# Editing a nanobody against a bacterial helix-turn-helix protein

The binder covers a surface of this bacterial helix-turn-helix domain-containing protein that combines an extended N-terminal segment, a glycine-rich loop with the strands that follow it, and one face of a helix. The binder is a 121-residue nanobody, numbered sequentially along its chain rather than by an antibody scheme. None of the designs has been made or assayed, and all structures and outcomes are computed predictions.

Target sequence: MAHQETGAERLLTEAEVADRLSVKRQTLQAWRARGHGPGFIKVGAAVRYSSAAVAAWLATRTVTPRVGRGGVAL

Starting design: QVQLVESGGGLVQAGGSLRLSCAASGFTFSTADFHWYRQAPGKEREWVAAIFAGGGQTHYADSVKGRFTISRDNAKNTVYLQMNSLKPEDTAVYYCNVLVPESEEYYRSYWGQGTQVTVSS

Here is the predicted structure of the unmutated complex.
Amino acid sequence: MAHQETGAERLLTEAEVADRLSVKRQTLQAWRARGHGPGFIKVGAAVRYSSAAVAAWLATRTVTPRVGRGGVAL
Amino acid sequence: QVQLVESGGGLVQAGGSLRLSCAASGFTFSTADFHWYRQAPGKEREWVAAIFAGGGQTHYADSVKGRFTISRDNAKNTVYLQMNSLKPEDTAVYYCNVLVPESEEYYRSYWGQGTQVTVSS
């Protein structure tokens, strides 16, 4: 039996993730083609991201200790 | 009805290996993302690994990189976490978490009940 902790959560568009990470959409597209960057979901033809996928990828970019966001420009 | 059943936990000596399984039902398995989290007594739940539907990408927390491998078998509707070179610090309840897309705009998150992993020195 699954234990659901939250209701429906919004999927992020490519544009929203690009904005959140301060990169161009073309950068996200290139990352997906190379198997890099945040994990994504295909819903039909649409590319979408969960907040958890973005967070997981950012965690792999941040080096110990609990410092900032790897790859994210200030 | 979404169901996730974790198994494969147990007691193992440091340096040993375990393979956790997360058997899933009630949704289209191939479209979903899976994560493993763990929670040790008195600590906050910690992200461990993820496997994504798109592109088959995987990501790992630094603390487990190189030792743990997440994989999925779409034919068996099962996600695995192979844990090698186990350390006492890996002792925790391990939870399978699935993110199921319901539309282009929304997904739902589901959790299993967890499986205990205990690594003795």

Each trial edits the running best, initially the starting design, and is compared with it. Edited positions always belong to the binder.

## Trial 1: Y107→K

Y107 in CDR3 lies against target E9, R10, L11 and S50, and its hydrogen bonds to E9 include one between backbones. With lysine here, the design scores far below the running best, and the model cannot place it reliably on the target. Lysine could in principle pair with E9, but a thin, flexible chain probably cannot replace the broad contact of a ring.

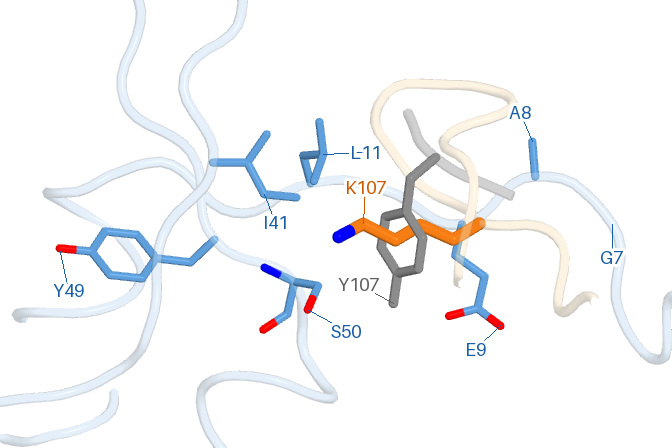
Y107→K is laid onto the earlier design's pose near target E9, L11 and S50, with the old side chain gray, the new one orange and target residues blue. Throughout, dashed lines are the polar contacts of just the one model drawn; the text counts only contacts that most of the models share.

## Trial 2: G55→L + E105→I + Y106→F + R108→S

G55 in CDR2 grazes target F40. In CDR3, E105 forms a backbone hydrogen bond with target L11, Y106 rests on target A8 and R10, and R108 also meets A8. The combination scores far below the running best and has no dependable predicted complex. Lost flexibility at 55 or altered CDR3 packing could be responsible, but the edits cannot be separated.

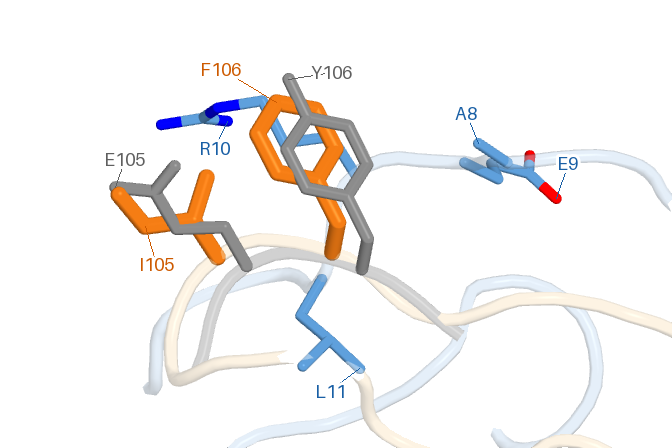
Y106→F and E105→I are shown with target A8, E9, R10 and L11.

## Trial 3: E105→S

E105 holds target L11 through a backbone-to-backbone hydrogen bond. The serine variant scores about level with the running best and is not kept. The same bond persists, which suggests that this position contributes its main chain and has little need of a long, acidic side chain.

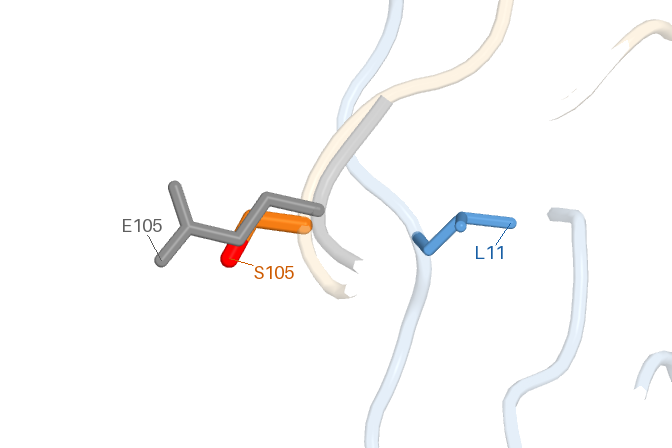
E105→S is shown beside target L11.

## Trial 4: P101→V

P101 in CDR3 sits against target I41. Valine scores below the running best. It keeps I41 and reaches target V43, while binder L4 gains contact with target A2 and binder H59 loses target T60. The added hydrophobic contact does not pay off, perhaps because proline's rigidity helps set the shape of the loop.

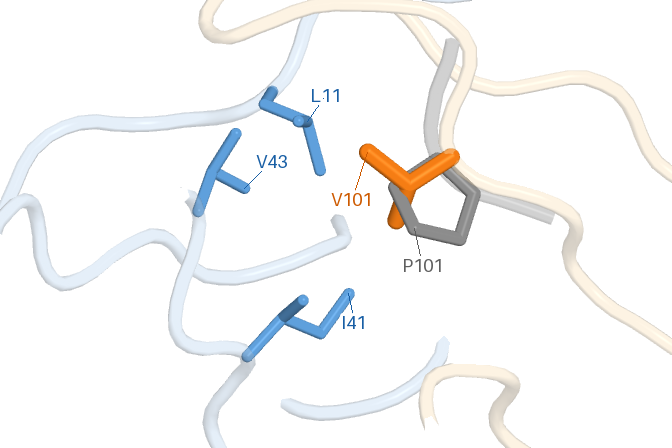
P101→V is shown with target L11, I41 and V43.

## Trial 5: F52→V

F52 in CDR2 covers target G39 and A53. The change to valine scores far below the running best, leaving the binder's placement uncertain. Glycine and alanine offer a shallow surface on which a flat ring can lie, and a short, branched side chain probably cannot span it.

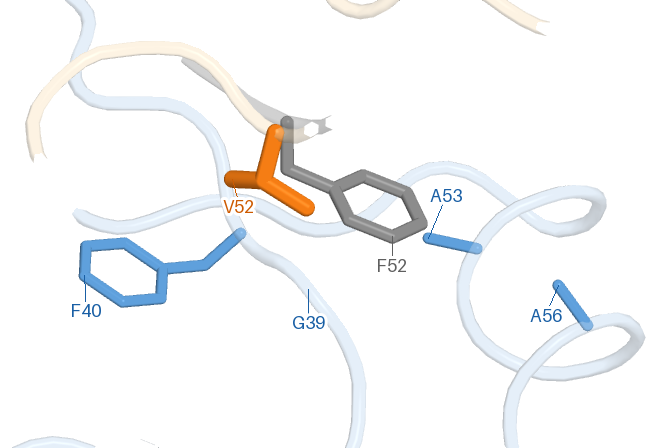
F52→V is laid onto the earlier design's pose near target G39, F40 and A53.

## Trial 6: A53→T

Binder A53 in CDR2 makes only glancing contact with target F40. Threonine scores about the same as the running best, so alanine stays. The new side chain brushes target F40, I41 and K42 without settling against them, consistent with an edge position that has room for a small addition.

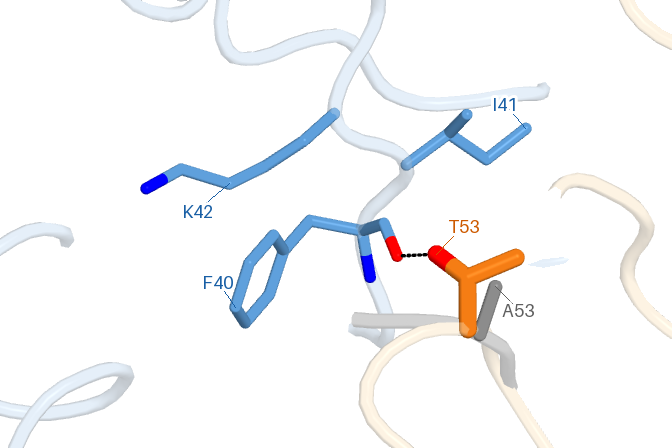
A53→T is shown with target F40, I41 and K42.

## Trial 7: Q57→E + H59→R + E104→V + Y107→R

In CDR2, Q57 hydrogen-bonds to the backbone of target H36 and G37 and touches target G35, while H59 bonds to the G37 backbone and meets target W57 and T60. E104 forms a salt bridge with target R48 and contacts target V43 and A46, and Y107 covers target E9 to L11. Together the edits score far below the running best, with no trustworthy binding arrangement. Valine cannot form the salt bridge and arginine at 107 recalls trial 1, but neither can be singled out.

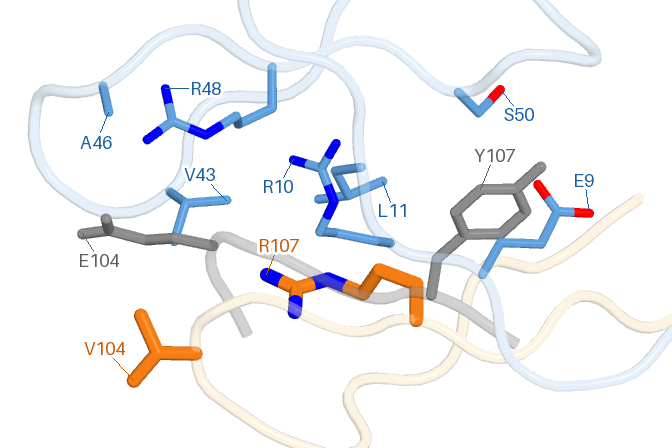
Y107→R and E104→V are shown with target E9, L11, V43 and R48.

## Trial 8: Q57→Y + S103→Y + R108→K + S109→A

Q57 bonds to the target's glycine-rich loop, and R108 touches target A8. S103 only skims target L11 and V43, as S109 does target Q4 to T6. This variant scores far below the running best, and its position on the target is unresolved. The bulky tyrosines may crowd the interface, though no contacts are available to confirm it.

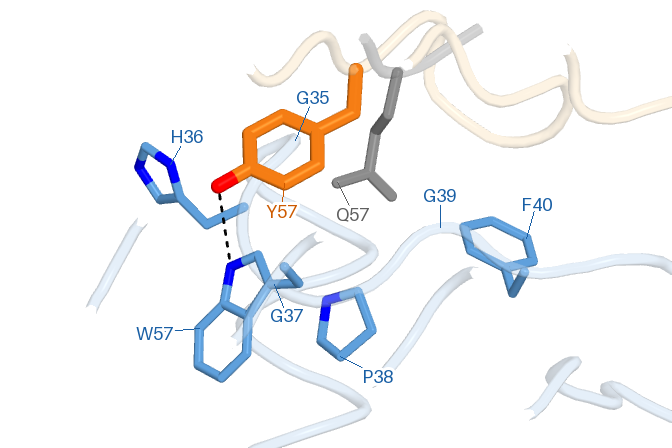
Q57→Y is shown beside the target loop from G35 to F40.

## Trial 9: F52→L

The ring of F52 lies over target G39 and A53. Leucine scores far below the running best and gives no credible complex. It is larger than valine and similarly hydrophobic, so the two results together suggest that this patch needs a flat aromatic face.

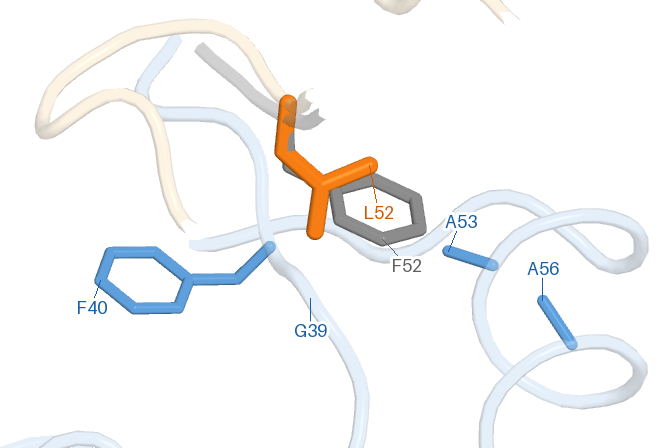
F52→L is shown with target G39, F40, A53 and A56.

## Trial 10: Y106→N + Y107→H + S109→T + Y110→F

Y106 and Y107 together cover target A8 to L11, while S109 and Y110 lightly touch the target between H3 and T6. The edited design scores far below the running best, and the model finds no convincing fit. Shrinking both central tyrosines plausibly removes too much contact surface, although the other edits may contribute.

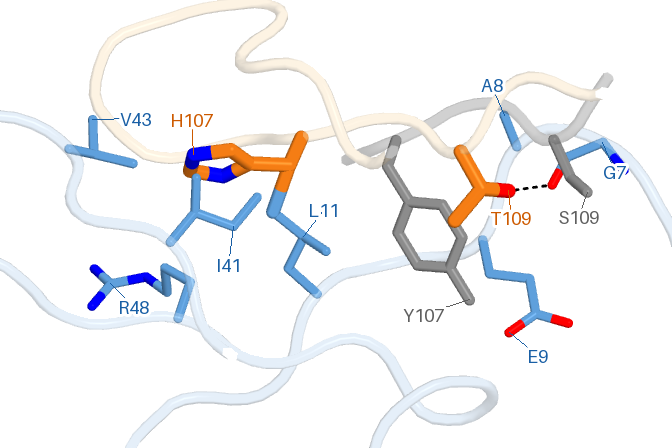
Y107→H and S109→T are shown with target G7, A8, E9 and L11.

## Trial 11: Q57→R

Q57 touches target G35 and hydrogen-bonds to the backbone of target H36 and G37. With arginine, the design scores below the running best. The G35 contact and H36 bond remain, the G37 bond moves to target P38, and binder Y106 gains contact with target E9. Arginine may suit the loop's geometry less well, but these contacts do not clearly explain the drop.

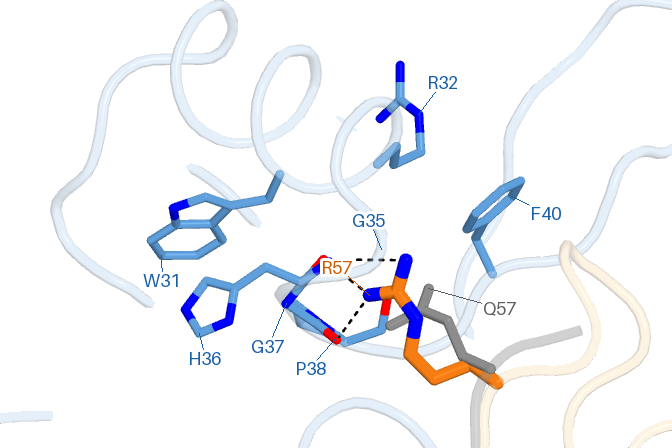
Q57→R is shown with target G35, H36, G37 and P38.

## Trial 12: A53→Y + Q57→M + S103→L + R108→Y

Binder A53 and S103 are at the margins of contact, near target F40 and target L11 and V43 respectively. Q57 bonds to the glycine-rich loop, and R108 meets target A8. The set scores far below the running best and cannot be positioned with confidence. Methionine lacks glutamine's hydrogen-bond donors and the other edits add bulky groups, so several causes are possible.

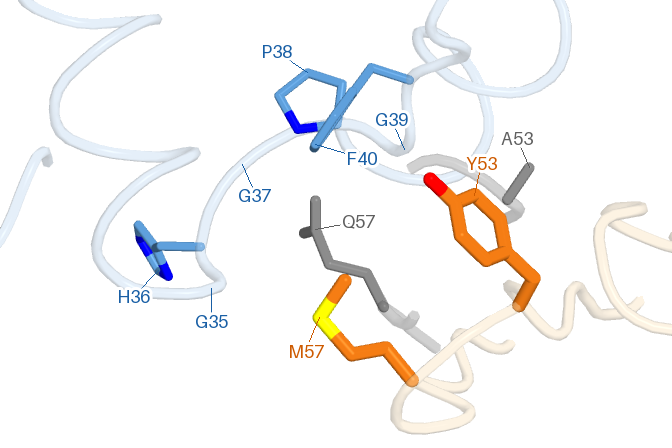
Q57→M and A53→Y are shown beside target G35 to F40.

## Trial 13: F52→Y + A53→G + Q57→R + P101→I

F52 covers target G39 and A53, binder A53 grazes target F40, Q57 bonds to the backbone of target H36 and G37, and P101 meets target I41. The result scores on a par with the running best and is not carried forward.

Y52 keeps the ring's contacts, G53 has no lasting partner, R57 bonds to the backbone of target G35, G37 and P38, and I101 reaches target L11 as well as I41. Binder H59 gains target P38, but binder G54 loses its backbone bond to target F40 and binder E104 loses target A46. Gains and losses may be cancelling.

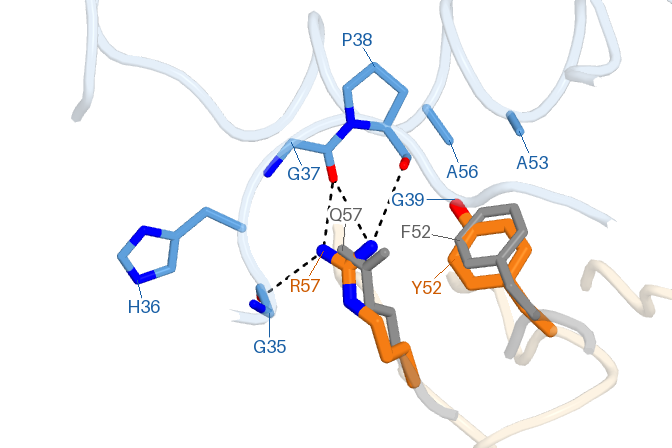
Q57→R and F52→Y are shown with target G35, G37, P38, G39 and A53.

## Trial 14: S103→P

S103 in CDR3 has only faint contact with target L11 and V43. Proline scores far below the running best, with no reliable placement. Such slight contacts do not account for the loss. More likely, proline restricts the backbone and removes its amide hydrogen, disturbing the loop just before binder E104.

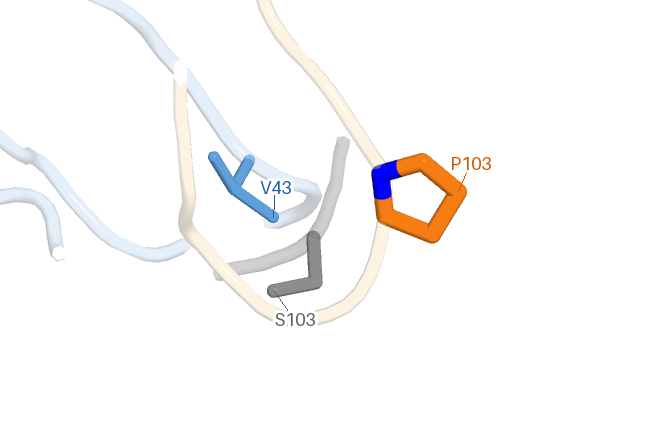
S103→P is shown near target V43.

## Trial 15: F52→Y

F52 rests across target G39 and A53. Tyrosine alone scores above the running best and is carried forward. It retains both contacts, while binder H59 gains target P38 and binder Y106 gains target E9.

Unlike valine and leucine, tyrosine preserves the aromatic face. No hydrogen bond appears for its hydroxyl, so the benefit may come from a subtle change in seating. The other edits of trial 13 apparently offset this gain as a group.

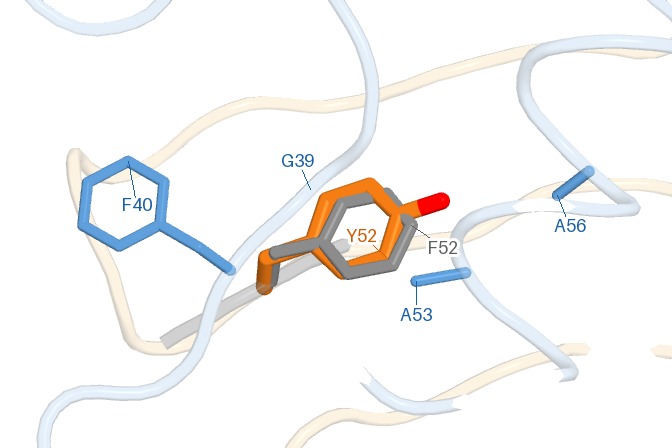
F52→Y is shown with target G39, F40, A53 and A56.

## Trial 16: E104→T + Y107→W + R108→Y + S109→A

E104 pairs with target R48, Y107 bonds to target E9 and covers its neighbours, R108 touches target A8, and S109 skims target Q4 and E5. Against the running best, which now carries Y52, the variant scores far below, and its binding mode is undetermined. Threonine gives up the salt bridge and tryptophan may not fit the tyrosine's space, but neither effect is isolated.

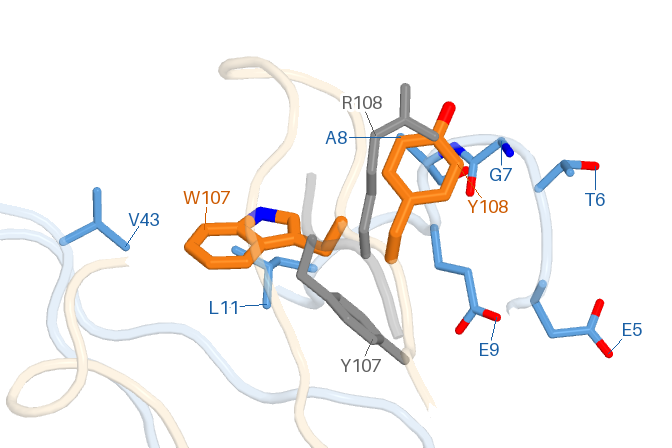
Y107→W and R108→Y are laid onto the earlier design's pose near target G7, A8, E9 and L11.

## Trial 17: D33→E + Y106→W + S109→F + Y110→I

In the running best, D33 in CDR1 only brushes target F40, I41 and S50. Y106 lies on target A8 to R10, S109 grazes target Q4 and E5, and Y110 rests on Q4. This combination scores above the running best, and all its edits are kept.

The longer E33 hydrogen-bonds to target S50, and W106 retains the tyrosine's contacts. F109 lies along target T6, G7 and A8 and forms a backbone bond with G7, while I110 meets target Q4 and T6. Binder R108 loses target A8, but framework residues L4 and W111 gain backbone hydrogen bonds with target Q4 and E5 respectively. The target's N-terminal segment appears to be held over a greater length, though the credit belongs to the set.

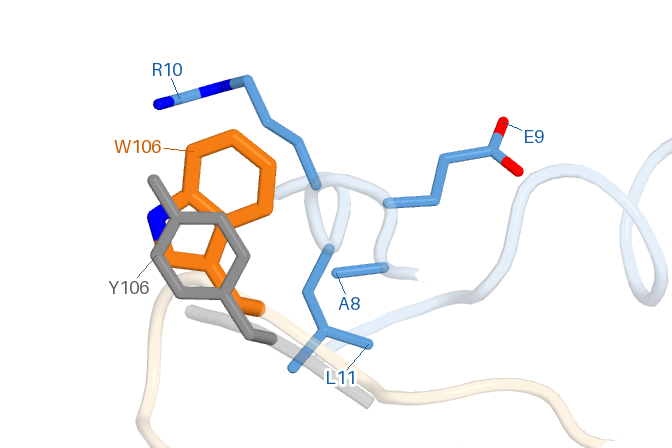
Y106→W is shown with target A8, E9, R10 and L11.

## Trial 18: F109→L

F109 covers target T6, G7 and A8 and bonds to the G7 backbone. Leucine scores below the running best, so phenylalanine remains. The backbone bond survives but the packing disappears, which suggests that the ring itself contributes. As at binder position 52, a flat side chain seems to suit a stretch of small target residues.

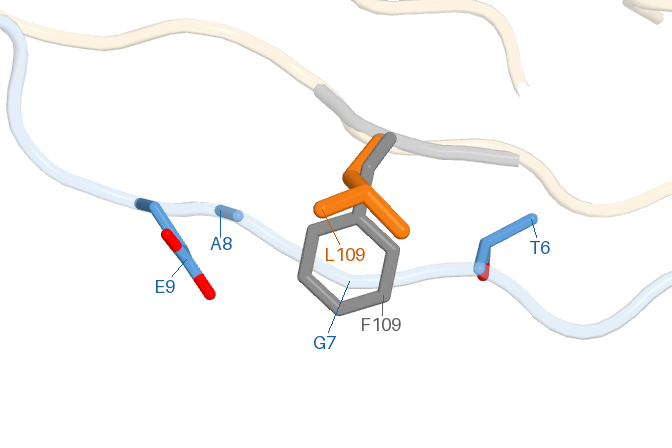
F109→L is shown with target T6, G7, A8 and E9.

## Trial 19: Q57→K

Q57 now hydrogen-bonds to the backbone of target G35 and G37. Lysine scores roughly even with the running best and is not adopted. It keeps both bonds and adds one to target H36. The loop's backbone carbonyls seem to accept either donor, so positive charge alone is unlikely to explain arginine's result in trial 11, although the background differs.

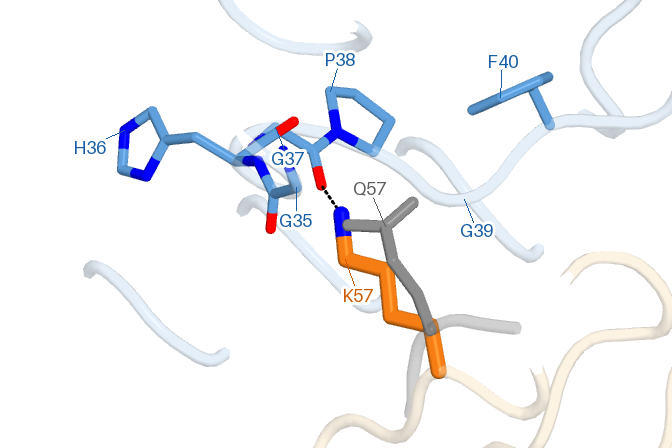
Q57→K is shown with target G35, H36 and G37.

## The resulting design

The overall best is the design from trial 17, carrying D33→E + F52→Y + Y106→W + S109→F + Y110→I. It scores far above the starting design, and its interface is predicted with confidence.

Final design: QVQLVESGGGLVQAGGSLRLSCAASGFTFSTAEFHWYRQAPGKEREWVAAIYAGGGQTHYADSVKGRFTISRDNAKNTVYLQMNSLKPEDTAVYYCNVLVPESEEWYRFIWGQGTQVTVSS

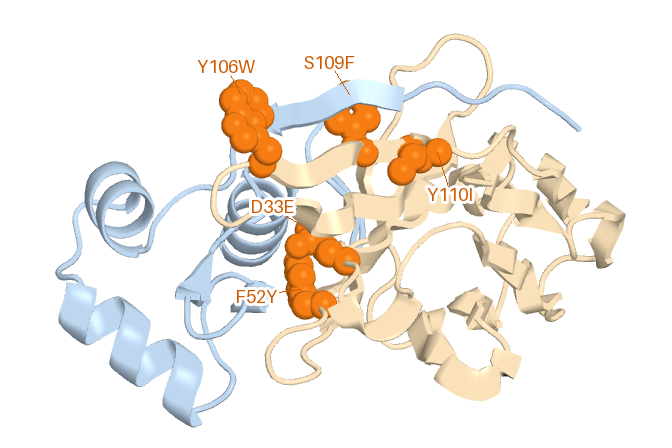
The whole final complex is shown with the target pale blue, the binder pale orange and the side chains that differ from the start as orange spheres.

## What this target wants from a binder

The predictions favor a binder that follows the target's N-terminal segment with backbone hydrogen bonds, here from binder 105, 107, 109 and 111, and covers it with rings. Tyrosine at 107 and phenylalanine at 109 have direct support from single edits. W106, I110 and E33, the last bonding to target S50, are supported only as part of a group. Binder P101 rests on target I41, and binder E104 pairs with target R48, although that salt bridge is never tested alone.

Over target G39 and A53, the predictions favor an aromatic residue at binder 52, with tyrosine the best of those tried. The glycine-rich loop takes hydrogen bonds from glutamine or lysine at binder 57 and from binder H59, while binder G54 bonds to target F40. Binder H35 and W47 cover the target's helix. Binder 53 tolerates threonine, and 105 tolerates serine.

The changes to avoid, for predicted binding, are aliphatic replacements for the rings at binder 52 and 109, lysine at 107, proline at 103 and, as single edits, valine at 101 and arginine at 57.